# Nanobody designs against a Victivallis anti-sigma factor antagonist

Target, the anti-sigma factor antagonist from Victivallis: MELDFKSENGVTVLTMSGRLDSATSGPAEQKISEELSRGGSWIVLMRDLEYVSSAGLRVFLLMAKRLRAAGGKLALAEPAPGVREVLDISGFSTIFTICGDLNDARTALQ

Starting nanobody, numbered sequentially along its chain: QVQLVESGGGLVQPGRSLRLSCAASGYSDEFFVAAWYRQAPGKQRELVASIFIGDFENYADSVKGRFTISRDNGKNTVYLQMNSLKPEDTAVYYCNVFPGKYWGQGTQVTVSS

Predicted starting complex, target first:
């Protein structure tokens, strides 16, 4: 599981690569928690995210809770079909903006 | 096997309150999210409220400030407290939980003079 953080104009784009499962979610959560001090609004770019488990979904809930408390927003961008299905059946579309590409996610955060 | 049973609906006057319950029997896992949906005659089912693990709550704009979703610590029951009920809240209310594809039978709420 690889994480890349890139901030510009008050928006952080987190690119997640690989698998977000019970083995990788703890380390990922710790690193993301450290980086949440950047503030602002975030986009999770899921272009290279191959898999997410229910343990992995908790990471996104942590992010949403922390960002909402600080007045920021969170969008999810470019999930592969399998990942998108997990997001849909878990009810994430009820609390997250999920966009087909990064530019739409940037617009949705405005 | 797993059954979800909604209860607490009824006929009430505008401005009154109802509390809906969704009891999950046979469900042994901690749910990641539980939600209440409603469907009025001739309309599509719409999300009303959801509660995620860690008690992250989400509400439709039409019910914010009036409805509260909650769960018991045993994780077998989800509630929807509905205050200041309006005629447009009239619908069949359904609960749903994840992981899994479990839906309840629904409970009718009618708000009318």
């Amino acid at each position: 599981m690889e994480l890349d953080f890139k901030s510009e104009n008050g928006v952080t784009v987190l690119t997640m690569s690989g698998r977000l499962d019970s083995a990788t979610s703890g380390p990922a959560e710790q690193k993301i928690s450290e980086e949440l001090s950047r503030g602002g609004s975030w986009i999770v770019l899921m272009r290279d995210l191959e898999y997410v488990s229910s343990a992995g979904l908790r990471v996104f809930l942590l992010m949403a809770k922390r960002l909402r408390a600080a007045g920021g927003k969170l969008a999810l961008a470019e999930p592969a079909p399998g990942v998108r299905e997990v997001l849909d059946i878990s009810g994430f579309s009820t609390i997250f903006t999920i966009c087909g590409d990064l530019n739409d996610a940037r617009t949705a955060l405005q | 096997q797993v059954q979800l049973v909604e209860s607490g609906g009824g006929l009430v006057q505008p401005g009154r309150s109802l509390r809906l319950s969704c009891a999950a029997s046979g469900y042994s896992d901690e749910f990641f999210v539980a939600a209440w949906y409603r469907q009025a005659p001739g309309k599509q089912r719409e999300l009303v409220a959801s509660i995620f693990i860690g008690d992250f709550e989400n509400y439709a704009d039409s019910v914010k400030g009036r409805f509260t979703i909650s769960r018991d610590n045993g994780k077998n029951t989800v509630y929807l407290q509905m205050n200041s009920l309006k005629p447009e809240d009239t619908a069949v209310y359904y609960c749903n939980v994840f992981p899994g594809k479990y839906w309840g039978q629904g409970t009718q709420v009618t708000v009318s003079s």

All structures and effects were predicted computationally, and none was measured by experiment.

## 1. Ser50Asn/Phe52Leu

With Ser50Asn/Phe52Leu, predicted binding weakened. In the binder's CDR2, Ser50 had only grazed the target, while Phe52 lay against target Leu61, Gly91, Phe92 and Ile95. The variant had no reliable pose. Leucine may have underfilled that hydrophobic patch, but the mutations were not separated.

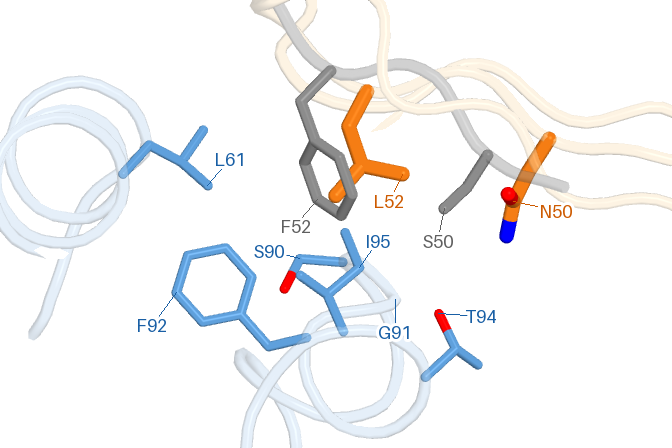
Ser50Asn/Phe52Leu near target Leu61, Phe92 and Ile95, with old side chains gray, new ones orange and target residues blue. Each close-up shows one of several predicted models, with close polar atoms joined by dashes; some don't hold up in repeat predictions, and the text doesn't count them.

## 2. Phe56Glu

Modeling suggested that Phe56Glu loosened binding. This CDR2 ring had rested on target Lys65, Arg68 and Ile95. Glutamate might have paired with the positive charges, yet no convincing pose emerged, suggesting that their hydrocarbon stems mattered more.

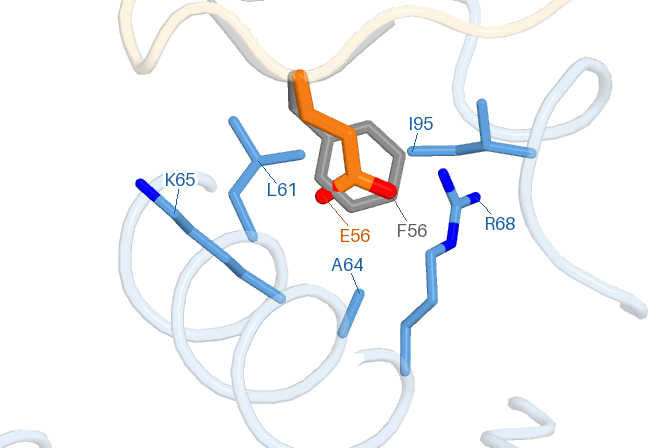
Phe56Glu overlaid on the earlier pose, beside target Lys65, Arg68 and Ile95.

## 3. Phe98Leu

The predicted affinity of Phe98Leu came out behind the running best. Phe98, in CDR3, had covered target Ile89 and Ser90. The variant could not be placed confidently, so the ring may have helped seat this version of the binder.

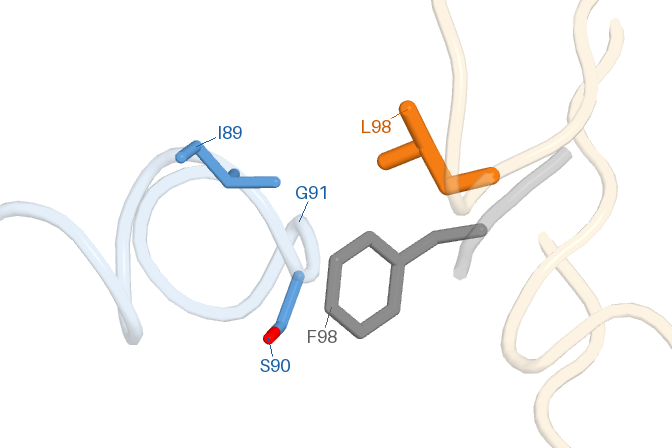
Phe98Leu beside target Ile89 and Ser90.

## 4. Asn58Arg

Adopting Asn58Arg was expected to weaken the hold on the target. In CDR2, Asn58 had hydrogen-bonded to the backbone of target Thr94 and touched Ile95. Arginine gave no dependable pose, perhaps being too long to reproduce that bond.

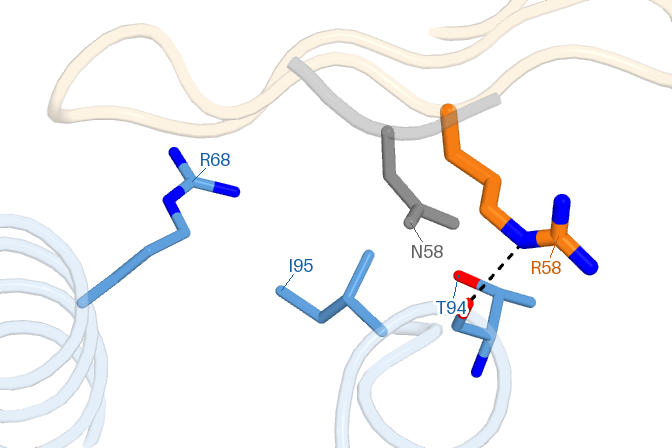
Asn58Arg near target Arg68, Thr94 and Ile95.

## 5. Phe56Lys

Phe56Lys was computed to be unfavorable, and its placement was uncertain. It replaced the ring lying on target Lys65, Arg68 and Ile95 with a potentially repulsive charge. Since glutamate had also lost, missing ring contact was the simpler explanation.

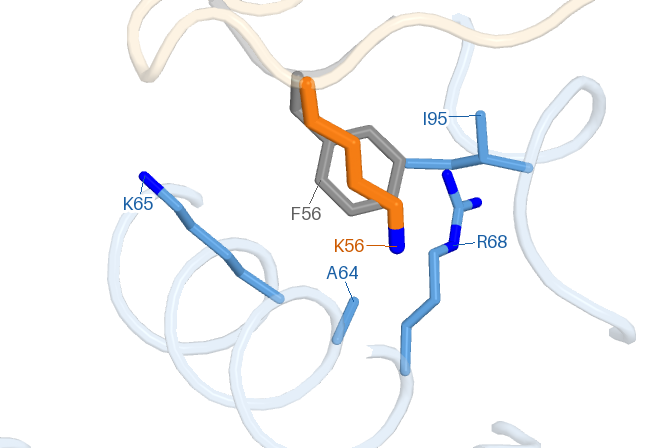
Phe56Lys overlaid on the earlier pose, beside target Lys65 and Arg68.

## 6. Phe32Gln/Val33His

With Phe32Gln/Val33His, modeled binding declined and no trustworthy pose remained. In CDR1, Phe32 had spanned target Leu57, Arg58, Leu61, Ser90 and Phe92, while Val33 touched Ser90. Polar glutamine probably suited that largely hydrophobic surface poorly, though histidine may have contributed.

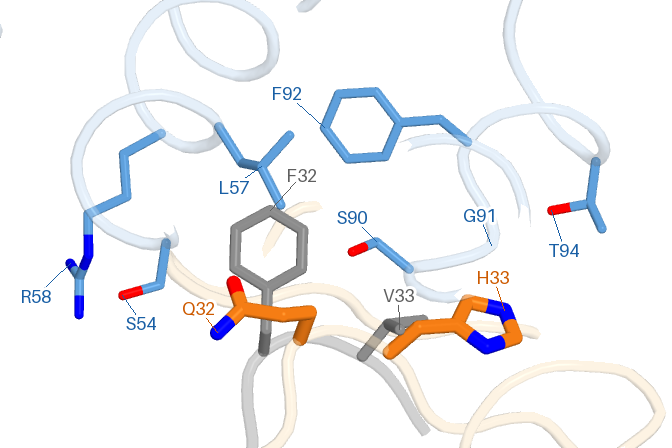
Phe32Gln/Val33His near target Leu57, Ser90 and Phe92.

## 7. Phe56Gly

The model suggested that Phe56Gly loosened binding. Glycine left no side chain to cover target Lys65, Arg68 and Ile95, and may have made CDR2 more flexible. The pose was unresolved.

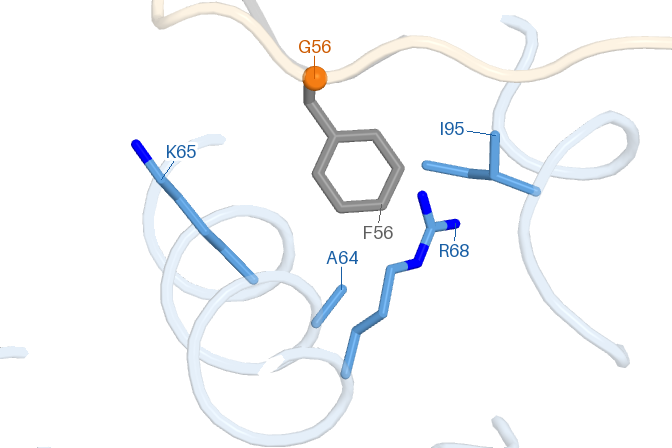
Phe56Gly overlaid on the earlier pose, near target Lys65, Arg68 and Ile95.

## 8. Phe56Met/Phe98Thr

Phe56Met/Phe98Thr trailed in predicted affinity. It removed the rings facing target Lys65, Arg68 and Ile95 on one side and Ile89 and Ser90 on the other. Without a credible pose, neither loss could be singled out. The starting nanobody remained the running best.

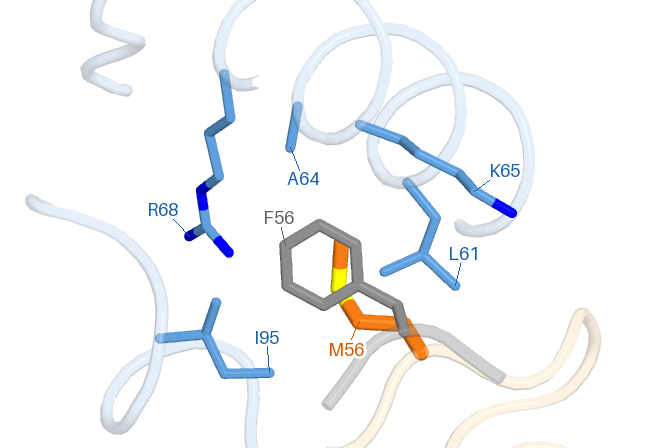
Phe56Met beside target Lys65, Arg68 and Ile95.

## 9. Ile53Leu

Adopting Ile53Leu was expected to tighten the hold, and it became the running best. In CDR2, isoleucine had leaned on target Arg58, which leucine only brushed. Binder Val33 moved from target Ser90 to Gly91 and Ile95, and Ala35 reached Thr94. Binder Phe32 lost target Arg58, and Phe52 lost Gly91. Any benefit thus seemed indirect, perhaps from moving the side-chain branch away from the backbone.

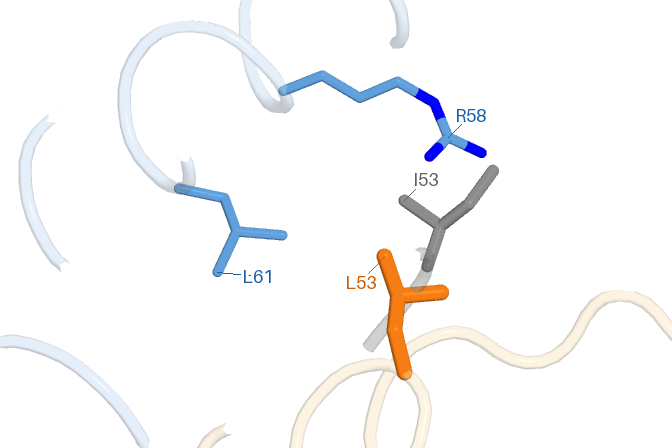
Ile53Leu near target Arg58 and Leu61.

## 10. Gly54Leu

Gly54Leu was computed to be favorable and was carried forward. This CDR2 glycine had made no lasting contact, whereas leucine settled against target Leu61 and Leu62, plausibly burying more of that hydrophobic helix face. The pose shifted: binder Phe32 gained contact with target Leu57, Leu61 and Ser90, while Val33 and Ala35 gave up their recent contacts.

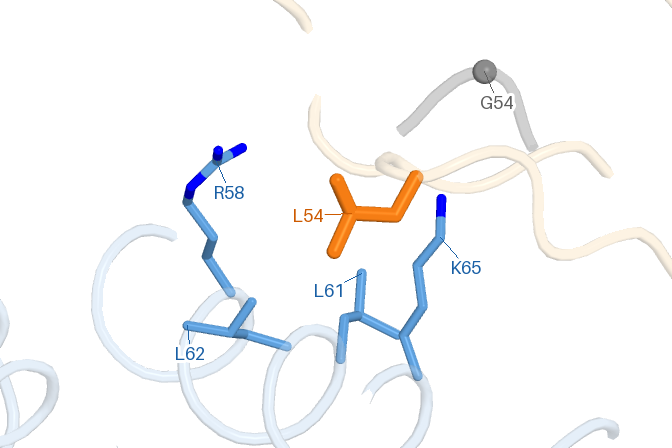
Gly54Leu near target Leu61 and Leu62, with the old binder overlaid on the new pose.

## 11. Phe98Leu

With Phe98Leu on the updated binder, predicted binding weakened sharply, and the mutation was dropped. Phe98 had still covered target Ile89 and Ser90, and the smaller leucine again yielded no reliable pose in the surroundings tested here.

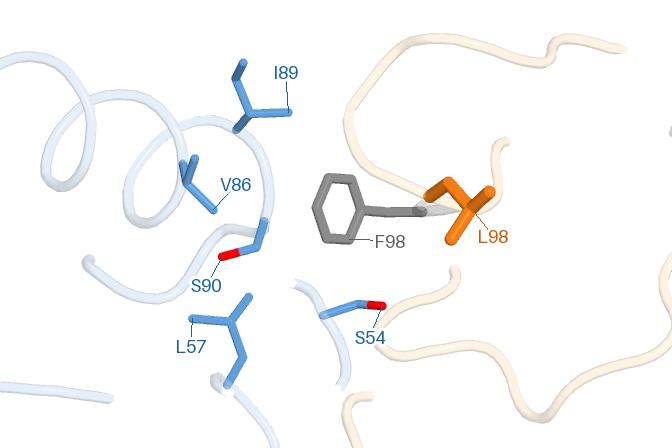
Phe98Leu overlaid on the earlier pose, near target Leu57, Ile89 and Ser90.

## 12. Ser50Leu/Phe56Ala

Modeling indicated that Ser50Leu/Phe56Ala greatly loosened binding. Ser50 had skimmed target Thr94, while Phe56 had by then spread over Leu61, Ala64, Lys65, Arg68 and Ile95. No clear pose emerged. Alanine could hardly have covered that surface, although crowding by Leu50 was also possible.

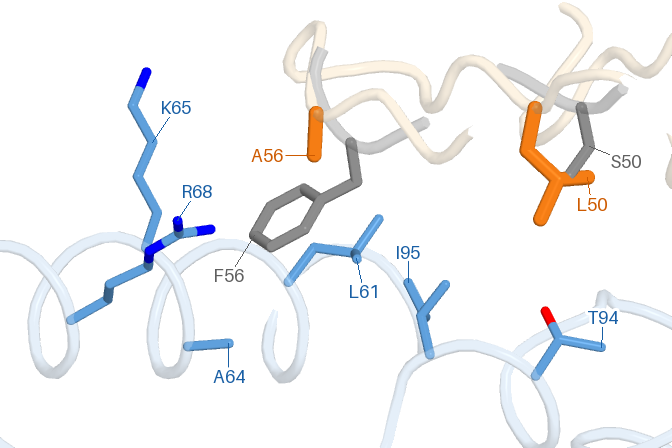
Ser50Leu/Phe56Ala near target Leu61, Lys65, Thr94 and Ile95.

## 13. Val33Arg/Lys101Asn

The predicted affinity of Val33Arg/Lys101Asn came out ahead, making it the running best. Valine had touched target Ser90, whereas arginine lay against the loop residue Gly91. CDR3 position 101 made no steady contact before or after. These contacts did not explain the gain or show which mutation supplied it.

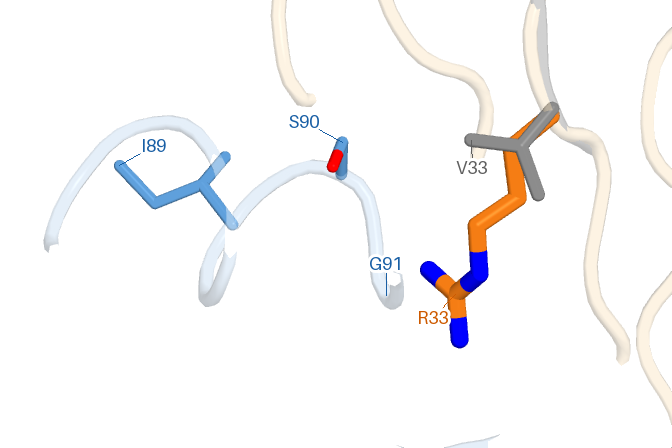
Val33Arg beside target Ser90 and Gly91.

## 14. Phe56Trp/Asn58Phe

Adopting Phe56Trp/Asn58Phe was expected to weaken the hold, so it was set aside. Tryptophan kept target Ala64, Lys65 and Ile95 but traded Leu61 for Arg68. Binder Phe58 touched target Thr94 as asparagine had, and binder Asn101 reached Ile89. The larger ring at 56 may have fitted less snugly, though its effect was not isolated.

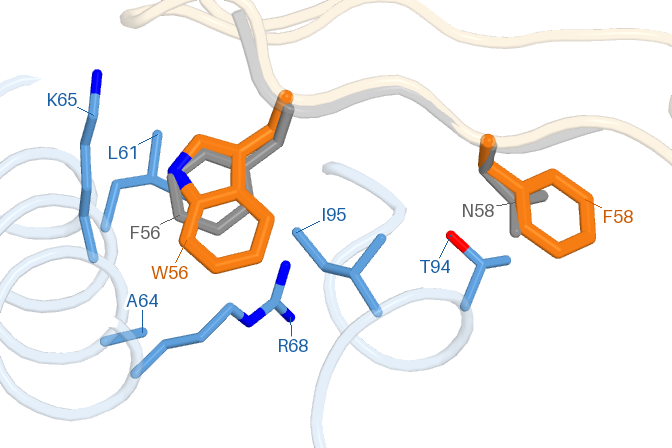
Phe56Trp/Asn58Phe near target Lys65, Arg68, Thr94 and Ile95.

## 15. Phe56Leu/Pro99Ser

Phe56Leu/Pro99Ser was computed to be strongly unfavorable. Leu56 met target Lys65 and Arg68 but left Leu61, Ala64 and Ile95. In CDR3, serine lost proline's contact with target Ser54, and Phe98 came away from Ile89 and Ser90, perhaps because the loop was less rigid. Binder Arg33 also lost target Gly91. New contacts from Phe52 to target Leu61 and Asn58 to Ile95 apparently did not compensate.

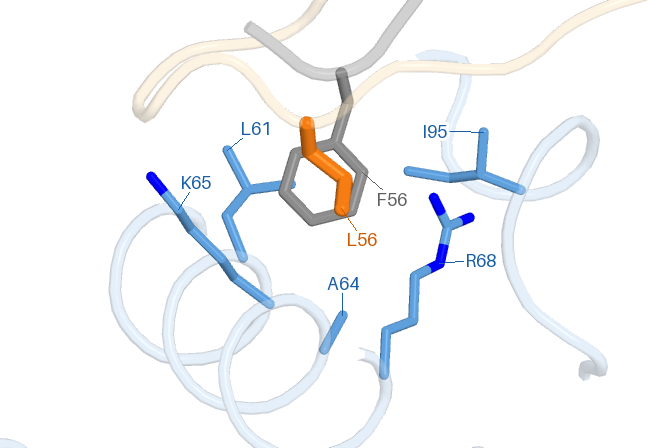
Phe56Leu near target Leu61, Lys65 and Arg68.

## 16. Phe56Asn

With Phe56Asn, predicted binding fell steeply and the pose became uncertain. A short polar amide was probably a poor substitute for the ring against target Leu61, Ala64, Lys65 and Ile95.

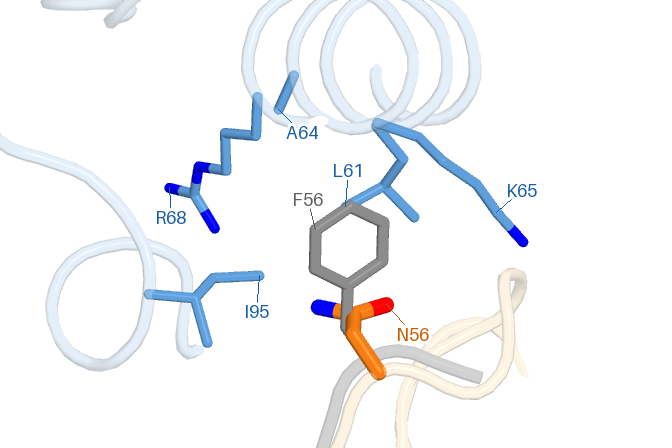
Phe56Asn overlaid on the earlier pose, near target Leu61, Lys65 and Ile95.

## 17. Phe52Leu/Phe56Val

The model suggested that Phe52Leu/Phe56Val loosened binding considerably. Both rings had touched target Ile95, with Phe52 also on Gly91 and Phe56 on Leu61, Ala64 and Lys65. The smaller pair gave no convincing pose, hinting that hydrophobicity alone was insufficient.

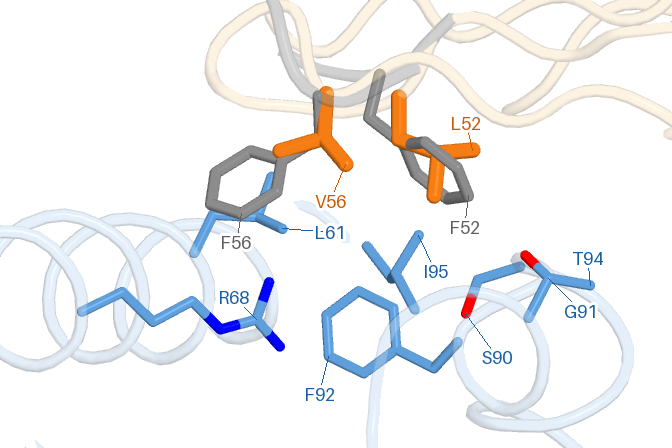
Phe52Leu/Phe56Val overlaid on the earlier pose, near target Leu61, Gly91 and Ile95.

## 18. Arg33Lys/Phe56Tyr

Arg33Lys/Phe56Tyr fell behind in predicted affinity and was not kept. Lys33 exchanged target Gly91 for Ser90 and a hydrogen bond to the Ile89 backbone. Tyr56 retained target Leu61 and Ile95, lost Ala64 and hydrogen-bonded to the Lys65 backbone. Binder Leu53 gained target Arg58, while binder Asn58 lost Thr94. The new bonds may not have repaid the cost of stripping water from polar groups.

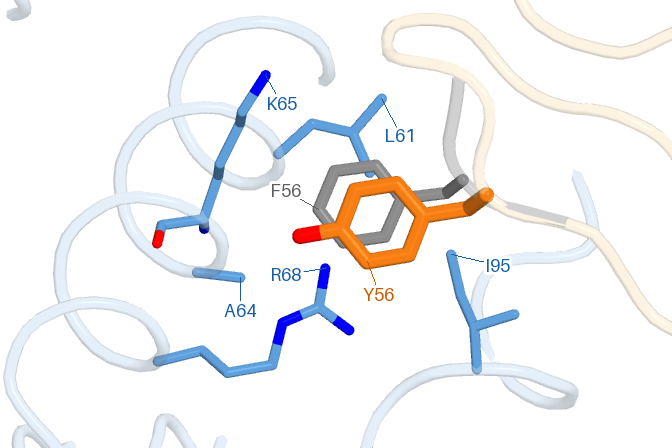
Phe56Tyr beside target Leu61, Lys65 and Ile95.

## 19. Glu30Ser/Phe98Leu

Adopting Glu30Ser/Phe98Leu was expected to tighten the hold, and it became the running best. In CDR1, Glu30 had already lost its initial salt bridge to target Arg58, and serine made no steady contact either. Leu98 kept only target Ser90, giving up Leu57 and Ile89. Binder Phe52 gained target Leu61 and Phe92, and Leu54 gained Arg58, while Arg33 lost Gly91 and Asn58 lost Thr94.

Closer CDR2 packing may have outweighed the losses. Since Phe98Leu alone had lost twice, its effect probably depended on Ser30, Arg33 or Asn101, all absent from those designs.

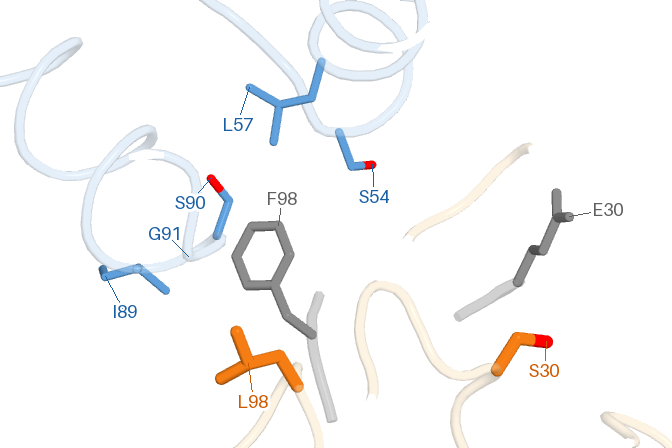
Glu30Ser/Phe98Leu, with target Leu57, Ile89 and Ser90.

## What the predictions favored

The best design overall was design 19, carrying Glu30Ser/Val33Arg/Ile53Leu/Gly54Leu/Phe98Leu/Lys101Asn. Its predicted binding was far better than the starting nanobody's, with moderate confidence in the interface.

Final sequence: QVQLVESGGGLVQPGRSLRLSCAASGYSDSFFRAAWYRQAPGKQRELVASIFLLDFENYADSVKGRFTISRDNGKNTVYLQMNSLKPEDTAVYYCNVLPGNYWGQGTQVTVSS

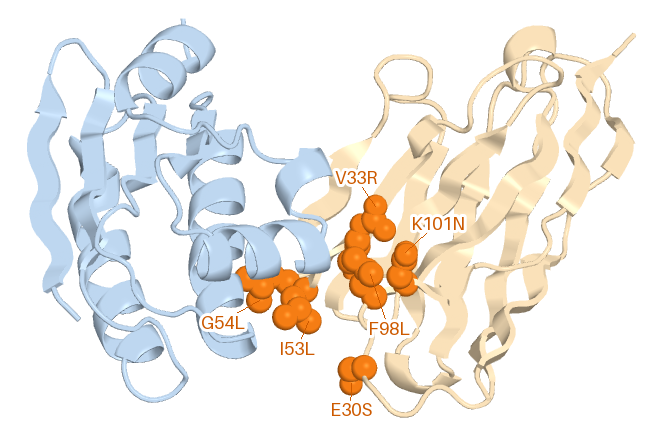
The final complex, with the target pale blue, the binder pale orange and side chains that differ from the start as orange spheres.

The predictions favored hydrophobic coverage of the target's helical surface around Leu61, Phe92 and Ile95. Binder Phe32 covered target Leu57, Leu61, Ser90 and Phe92, while Phe52 covered Leu61, Gly91, Phe92 and Ile95. Both appeared to need their rings, though they were changed only alongside other residues. Evidence was firmest for binder Phe56, against target Leu61, Ala64, Lys65, Arg68 and Ile95: every design replacing it lost, including those with tryptophan or tyrosine.

Leucine was favored at binder positions 53 and 54. Leu54 lay on target Arg58, Leu61 and Leu62, and main-chain hydrogen bonds linked it to target Lys65 and binder Glu57 to target Arg68. At the edges, framework Leu47 touched target Thr94, and Asn58, preferred over arginine, touched Ile95. Position 98 met target Ser90 and accepted leucine only in the final combination.

The models argued against charged, polar or small side chains in place of the central rings, even beside target Lys65 and Arg68, and against counting on added hydrogen bonds to improve on close nonpolar packing.